The target was an anti-sigma factor antagonist from Planctomycetia.

Target sequence: MSSYQHFEVSESGDVSIVNFKSDRIMEADMIDELGGELIQLADTDTSKVLLDFSNIAFLSSAALSRLIVMHKHCLANTVSLKLSGMTSDIEKVFTVTRLNTLFDIHAEQAGALASF

Starting nanobody, numbered sequentially along the chain: EVQLVESGGGLVQPGGSLRLSCAASGFTIDSRAMAWFRQAPGKEREGVSGIVVRKGRIYYADSVKGRFTISSDNAKNTVYLQMNSLRPEDTAVYYCARRMKPGTDYLKPEKYEYWGKGTLVTVSS

Predicted complex (target, then binder):
């Protein structure tokens, strides 16, 4: 069984749900490792990935950049990527940077799962 | 409720051909990797061929490359294994399998959670 250092993966049907282990994604080594692990997940046989931000209190600009890399990688590898469960503070970061137009963001996990 | 039903096994002479089918229910065949495995008497179960339908990725064991072709039909929710130029060493029970968790190592039996009952292929003079 593959395990990831910076998140847990659970399954709902054929959707792989990423639950982050840390509430803050800001340190450079963590961001590099987490980003690599997200790419590793997208390179498996999964085709539907949901990133659950319900535990996330802070995202640095470097973390946002790695999410953009993940998005592009998912497109290249036929992976549908959705995000859910952001706090209002995190949603504002995506809105101000206009990343809300790039990512498919859902208020709640259940709504995201139903939309795949 | 996941079910995998293999069919198409039988007795065939060396050099002959068979086509195996794996009818799937309880999931769609493009949701996770699927694979064919085989087990000869007294041997461990070994990977034969794997497919990641949604990504168009196909894998073969070295011993079957060029002779076997894996394919799928999404409308019938079925995976196939076309076996050509059969040899006595291909004699085995052939199993269709499906993963529960995403991963790699598509020809490793320990990575698969769901299995059919198998279909016997005998290659003999």
């Amino acid at each position: 069984m593959s395990s990831y250092q910076h998140f847990e993966v659970s399954e709902s049907g054929d959707v792989s749900i990423v639950n982050f282990k840390s509430d803050r994604i800001m340190e450079a080594d963590m961001i590099d490792e987490l980003g690599g692990e997200l790419i590793q997940l997208a390179d498996t046989d999964t085709s539907k990935v949901l990133l659950d931000f319900s535990n996330i209190a802070f995202l640095s600009s470097a973390a946002l950049s790695r999410l953009i890399v993940m998005h592009k990688h998912c497109l290249a590898n036929t992976v549908s990527l959705k995000l859910s469960g952001m706090t209002s503070d995190i949603e504002k970061v995506f809105t101000v940077t206009r990343l809300n137009t790039l990512f498919d963001i859902h208020a709640e996990q259940a709504g995201a799962l139903a939309s795949f | 409720e996941v079910q995998l039903v293999e069919s198409g096994g039988g007795l065939v002479q060396p050099g002959g051909s068979l086509r195996l089918s794996c009818a799937a229910s309880g999931f769609t065949i493009d949701s996770r990797a699927m694979a064919w495995f085989r087990q000869a008497p007294g041997k461990e179960r070994e990977g034969v061929s794997g497919i990641v339908v949604r990504k168009g990725r196909i894998y073969y064991a070295d011993s079957v490359k060029g002779r076997f072709t894996i394919s799928s039909d999404n409308a019938k929710n079925t995976v196939y294994l076309q076996m050509n130029s059969l040899r006595p060493e291909d004699t085995a029970v052939y199993y269709c399998a499906r993963r529960m968790k995403p991963g790699t190592d598509y020809l490793k039996p320990e990575k698969y959670e769901y299995w059919g009952k198998g279909t016997l292929v005998t290659v003999s003079s």

All effects on binding described here, like the structures behind them, came from computational prediction and were not measured in a laboratory.

The first replacement, R99N in the nanobody's CDR3, gave a poorer predicted binder than the starting design. R99 had only grazed target D45, and the variant could not be placed on the target with confidence. A long, positively charged side chain may suit this acidic neighbour even without close contact. The starting design remained the current lead.

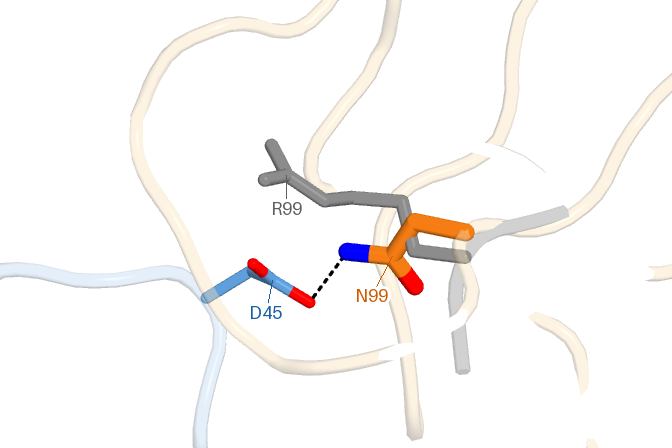
R99N near target D45, with the old side chain in gray, the new one in orange and target residues in blue. Each close-up shows one of several predicted models, with close polar atoms joined by dashes; the discussion ignores those that don't recur across predictions.

Y106R, also in CDR3, was predicted to diminish binding. The tyrosine had rested against target D45 and hydrogen-bonded to its backbone, whereas the arginine variant had no reliable pose. Positive charge near this aspartate was apparently no substitute for an aromatic ring.

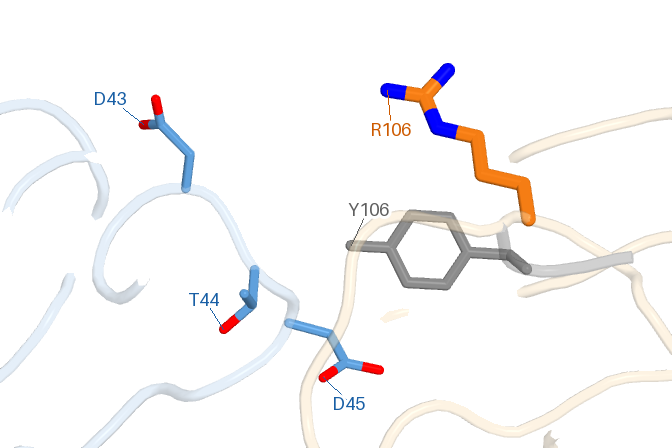
Y106R with target D43, T44 and D45.

With G103Y, predicted affinity decreased sharply. This CDR3 glycine had hydrogen-bonded through its backbone to both the backbone and the side chain of target D45. A bulky ring probably obstructed so close an approach, and no dependable complex emerged.

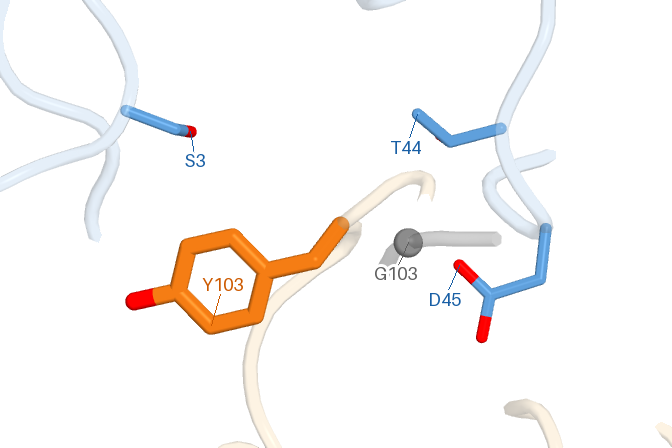
G103Y with target S3, T44 and D45.

Y106F left predicted affinity essentially unchanged and was not retained. Phenylalanine still lay against target D45 but lacked the hydrogen bond, and binder S31 lost its contact with target D14. Together with Y106R, this suggested that the ring mattered more than its hydroxyl.

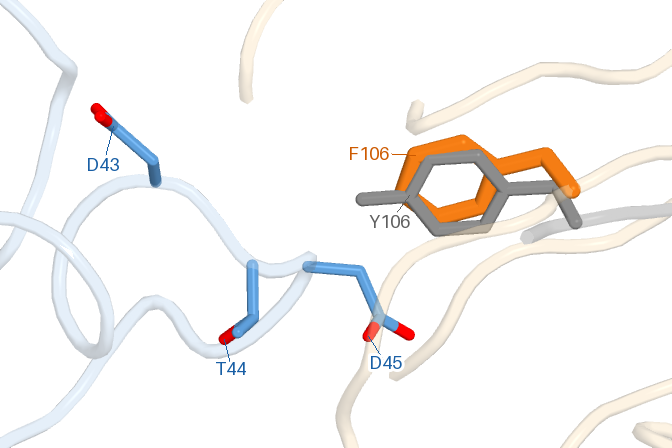
Y106F with target D43, T44 and D45.

The next design combined P102Y, T104I and K111S in CDR3 and was a better predicted binder, becoming the current lead. Where proline had touched target E11 and T46, Y102 lay against V9, E11, S16, L41 and T44, spanning strand, helix and loop, and hydrogen-bonded to E11 and S16. Tyrosine suits such a mixed surface because it offers both a nonpolar ring and a polar tip. I104 met target Q40, where threonine had made no lasting contact, while S111 gave up the lysine's faint contact with target M1.

The pose also shifted. Binder S31 and R32 released target D14, and R32 lost its salt bridge to E11 and settled against D45. New salt bridges joined binder R99 to target D45 and binder K101 to target E11. The gain could not be assigned to any single replacement.

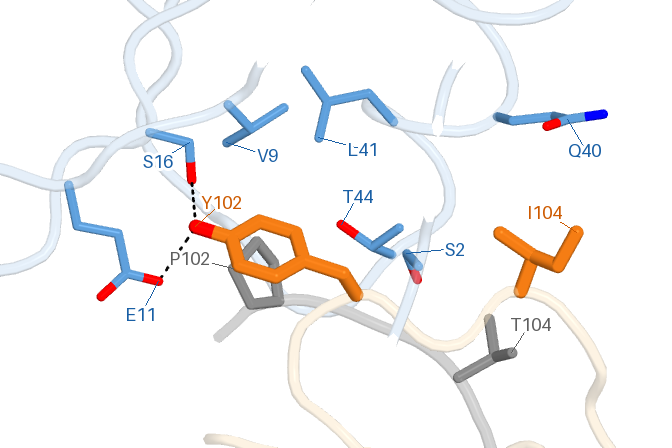
P102Y and T104I with target V9, E11, S16, Q40, L41 and T44.

G103S was predicted to boost binding further and was carried forward. In the shifted pose the glycine merely brushed target T44, and serine brushed both T44 and D45. These contacts explained little, although a small side chain may have steadied the loop without crowding it.

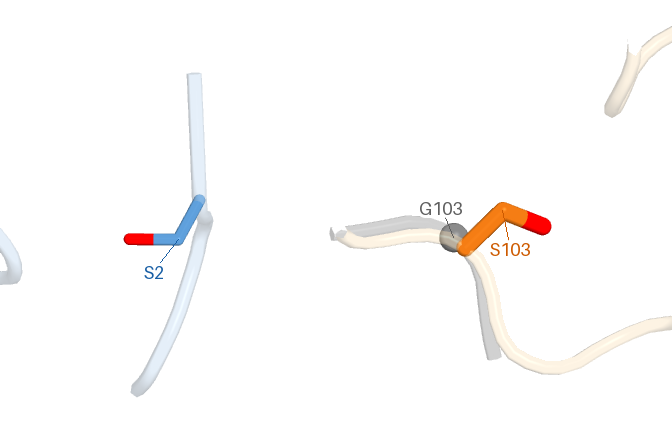
G103S with target S2.

Predicted affinity decreased greatly when R57Y in CDR2 was combined with Y102F and S103T. In the current lead, R57 hydrogen-bonded to target N77, the Y102 hydroxyl bonded to target E11 and S16, and S103 lay at the edge of contact. The variant had no trustworthy pose. Loss of the hydroxyl was a plausible cause, but so were the new ring at 57 and the branched side chain at 103.

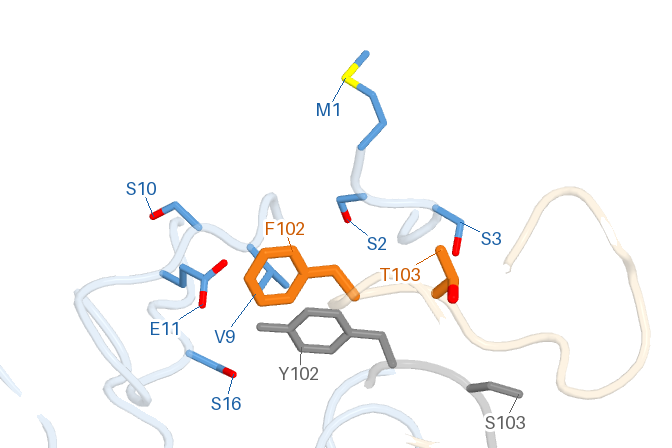
Y102F and S103T with target residues including V9, E11 and S16.

D105G produced a poorer predicted binder. Neither residue at this CDR3 position contacted the target consistently, yet binder R54 lost its hydrogen bonds to the backbone of target N77 and T78. The effect was presumably indirect, perhaps because glycine loosened the loop and altered how the nanobody sat.

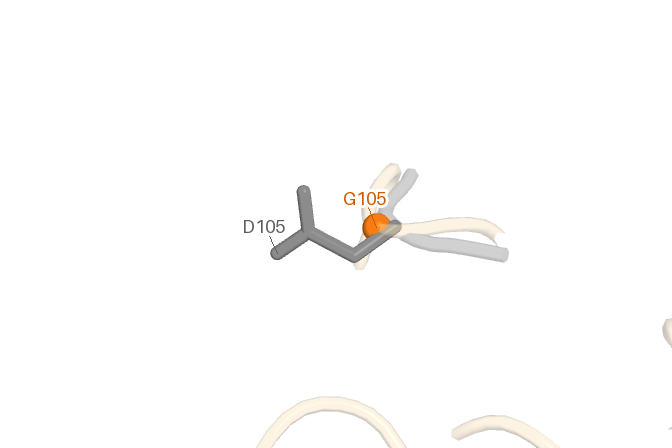
D105G, with no target residue close enough to be drawn.

Together, S103G, I104T and S111E were predicted to diminish binding. G103 lightly touched target D43 as well as T44 and D45, T104 kept the isoleucine's contacts with D43 and T44 but lost Q40, and position 111 stayed clear of the target. The design undid the favorable serine replacement and reduced the nonpolar surface at 104, though these effects could not be separated from that of the added negative charge.

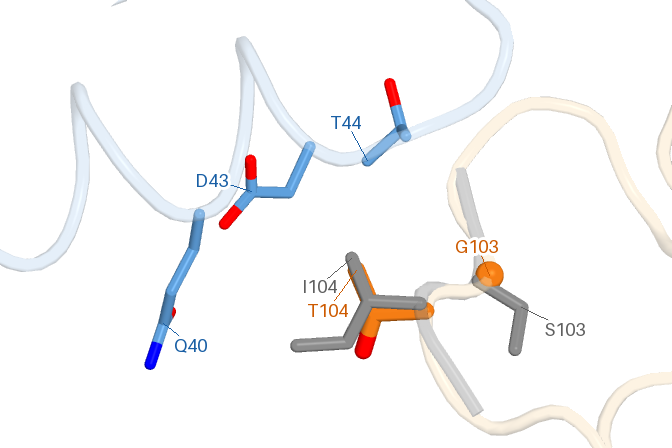
I104T and S103G with target Q40, D43 and T44.

The design carrying R54P, K101I and Y102E was a far poorer predicted binder. In the current lead, R54 of CDR2 hydrogen-bonded to the backbone of target T46, N77 and T78 and rested on S47. K101 formed its salt bridge with target E11, touched T46 and shared a backbone hydrogen bond with D45. The replacements removed both positive charges and exchanged the well-seated Y102 ring for an acid that could repel E11. Any of these might account for the absence of a credible pose.

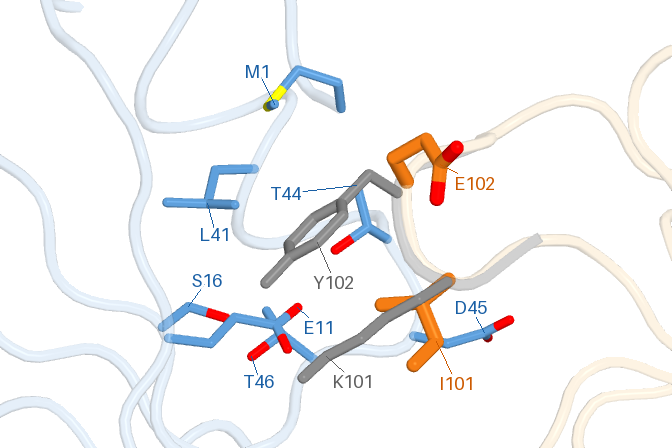
Y102E and K101I, laid onto the earlier design's pose, with target E11, S16, L41, T44, D45 and T46.

S31P in CDR1 decreased predicted affinity steeply and left the complex uncertain. The serine had scarcely touched target D45, so lost contact was an unlikely explanation. Proline restricts the backbone and lacks an amide hydrogen, and it may have distorted the loop leading into binder R32 and A33.

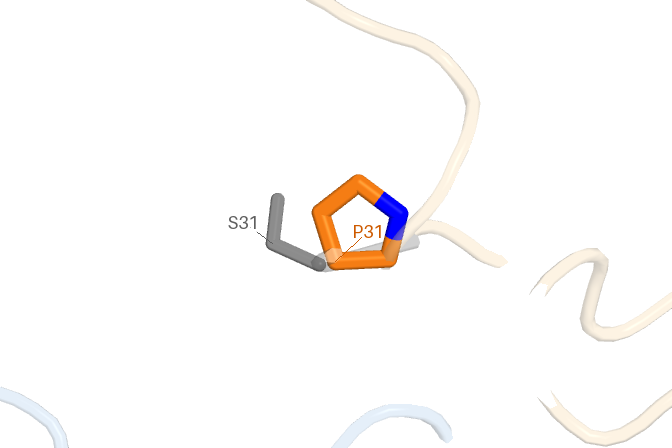
S31P, with no target residue near enough to be shown.

R57K made no appreciable difference to predicted binding, and arginine was kept. Lysine preserved the charge but lost the hydrogen bond to target N77, while binder I104 slipped away from target Q40. Neither contact appeared essential.

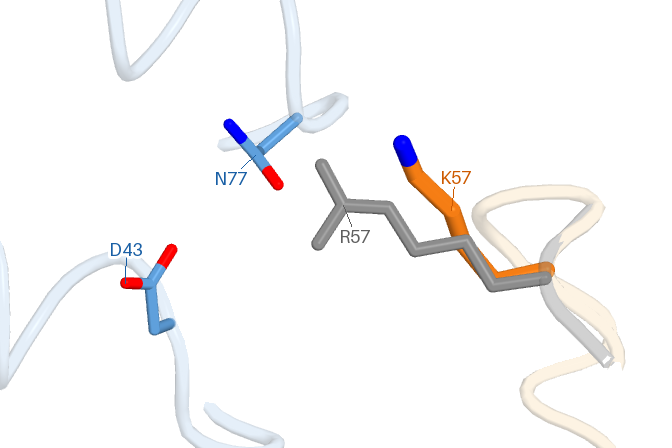
R57K with target D43 and N77.

S103N was predicted to diminish binding severely. Serine had made only glancing contact with target T44 and D45, and the asparagine variant yielded no reliable pose. Since tyrosine had also been very unfavorable here in the starting design, the position probably had room for only a very small side chain.

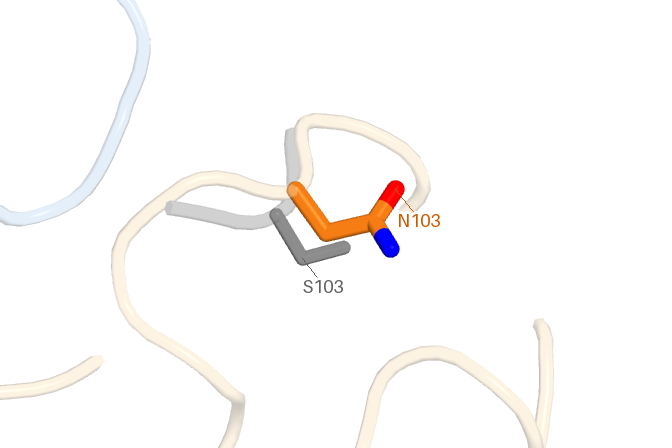
S103N, laid onto the earlier design's pose, with no target residue within drawing distance.

R99Q likewise gave a much poorer predicted binder, with no convincing placement on the target. The arginine now formed a salt bridge with target D45, which neutral glutamine could not reproduce. Both amides tried at this position had been unfavorable, consistent with a need for arginine's charge and reach.

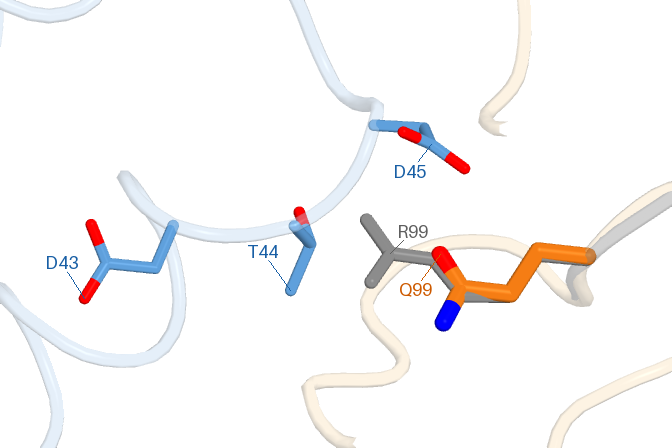
R99Q, laid onto the earlier design's pose, with target D43, T44 and D45.

Predicted affinity decreased with R54V. Valine barely reached target T78, whereas arginine had bonded to the backbone of T46, N77 and T78 and lain against S47. Binder R32 gained a salt bridge to target D45, and binder K55 traded a backbone hydrogen bond at target D43 for one at T46, but this evidently did not compensate. Exposed backbone carbonyls suit a long side chain with several hydrogen-bond donors, and valine's has none.

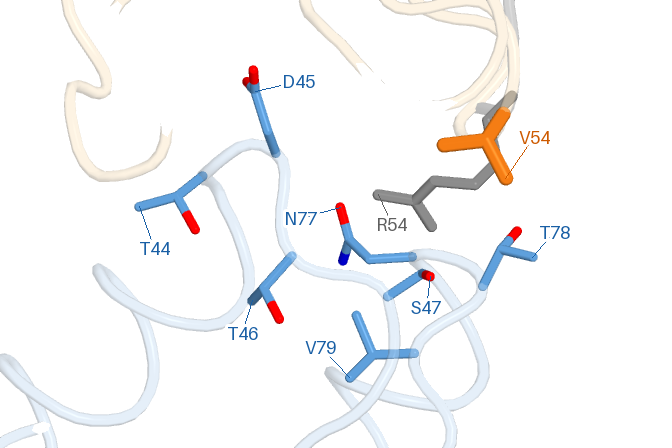
R54V with target residues including T46, S47, N77 and T78.

V52S in CDR2 was predicted to boost binding, and this design became the current lead. Valine had grazed target D45, and serine made no persistent contact. Nearby, however, binder R54 gained a hydrogen bond to the D45 backbone and packed against target T78. The smaller, polar residue may have let that arginine settle more closely.

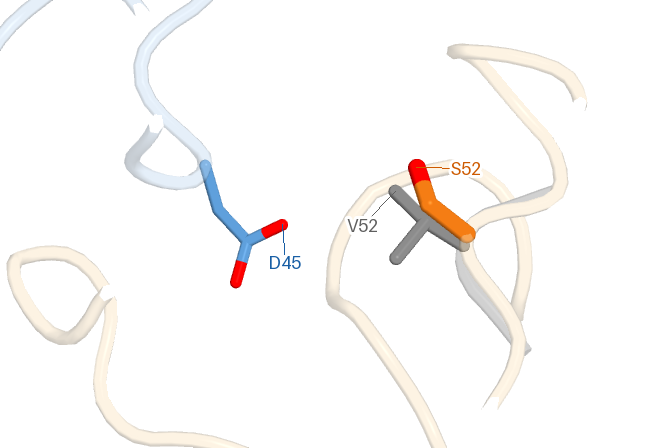
V52S with target D45.

S31T was about as good a predicted binder as the current lead and was not adopted. Threonine, like serine, only skimmed target D45. Tolerance of the extra methyl group supported the idea that proline had harmed the backbone conformation.

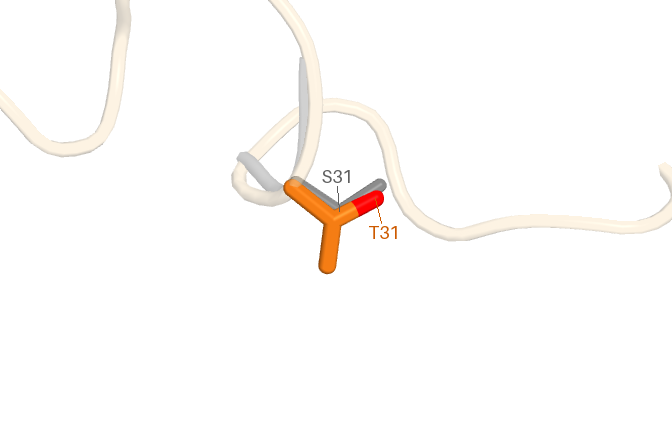
S31T, with no target residue close enough to appear.

With Y102W, predicted affinity decreased. Tryptophan covered the same target residues as tyrosine and also reached M1 and S2, while binder K101 gained packing against target D45. The hydrogen bonds to target E11 and S16 were lost, however, suggesting that a well-placed hydroxyl was worth more than a larger ring.

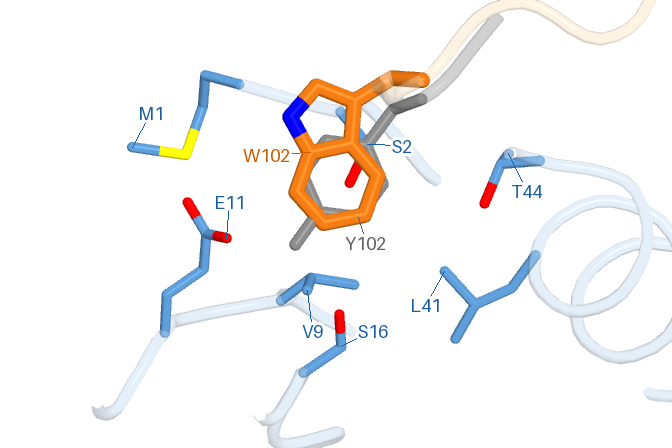
Y102W with target M1, S2, V9, E11, S16, L41 and T44.

The best design overall was therefore the one obtained with V52S, which also carried P102Y, G103S, T104I and K111S. It was a far better predicted binder than the starting nanobody, and its interface was modelled with confidence.

Final sequence: EVQLVESGGGLVQPGGSLRLSCAASGFTIDSRAMAWFRQAPGKEREGVSGISVRKGRIYYADSVKGRFTISSDNAKNTVYLQMNSLRPEDTAVYYCARRMKYSIDYLKPESYEYWGKGTLVTVSS

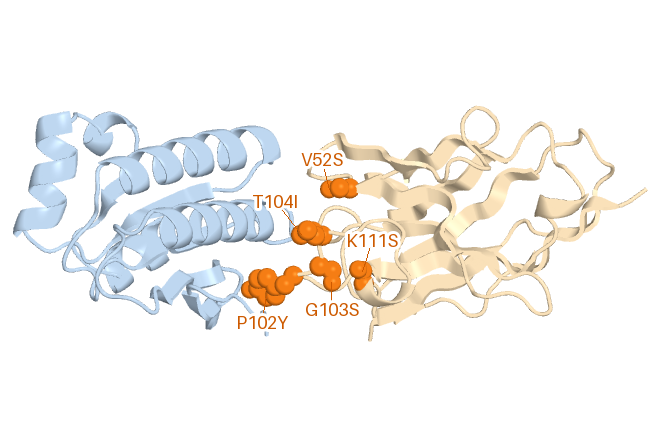
The final complex, with the target in pale blue, the binder in pale orange and side chains that differ from the start as orange spheres.

Overall, the predictions favored a binder that surrounded target D45 and its loop. Binder R99 supplied a salt bridge to that aspartate, R32 packed against it, and the backbones of A33 and K101 hydrogen-bonded to it. In CDR2, long basic side chains suited the exposed target backbone, with R54 bonding to D45, T46, N77 and T78, and K55 to A42, D43 and T44. In CDR3, K101 paired with target E11, and tyrosine at 102 combined broad packing with hydrogen bonds to E11 and S16. I104 lay against target Q40, D43 and T44, although its contribution, like those of K55 and K101, was never isolated.

Around these contacts, the predictions favored small serines at binder positions 52 and 103 and an aromatic ring at 106, and they tolerated conservative replacements at 31 and 57. They disfavored neutral amides at 99, a short hydrophobic residue at 54, tryptophan at 102 and side chains larger than serine at 103, as well as proline at 31 and glycine at 105, where loop shape probably mattered more than direct contact.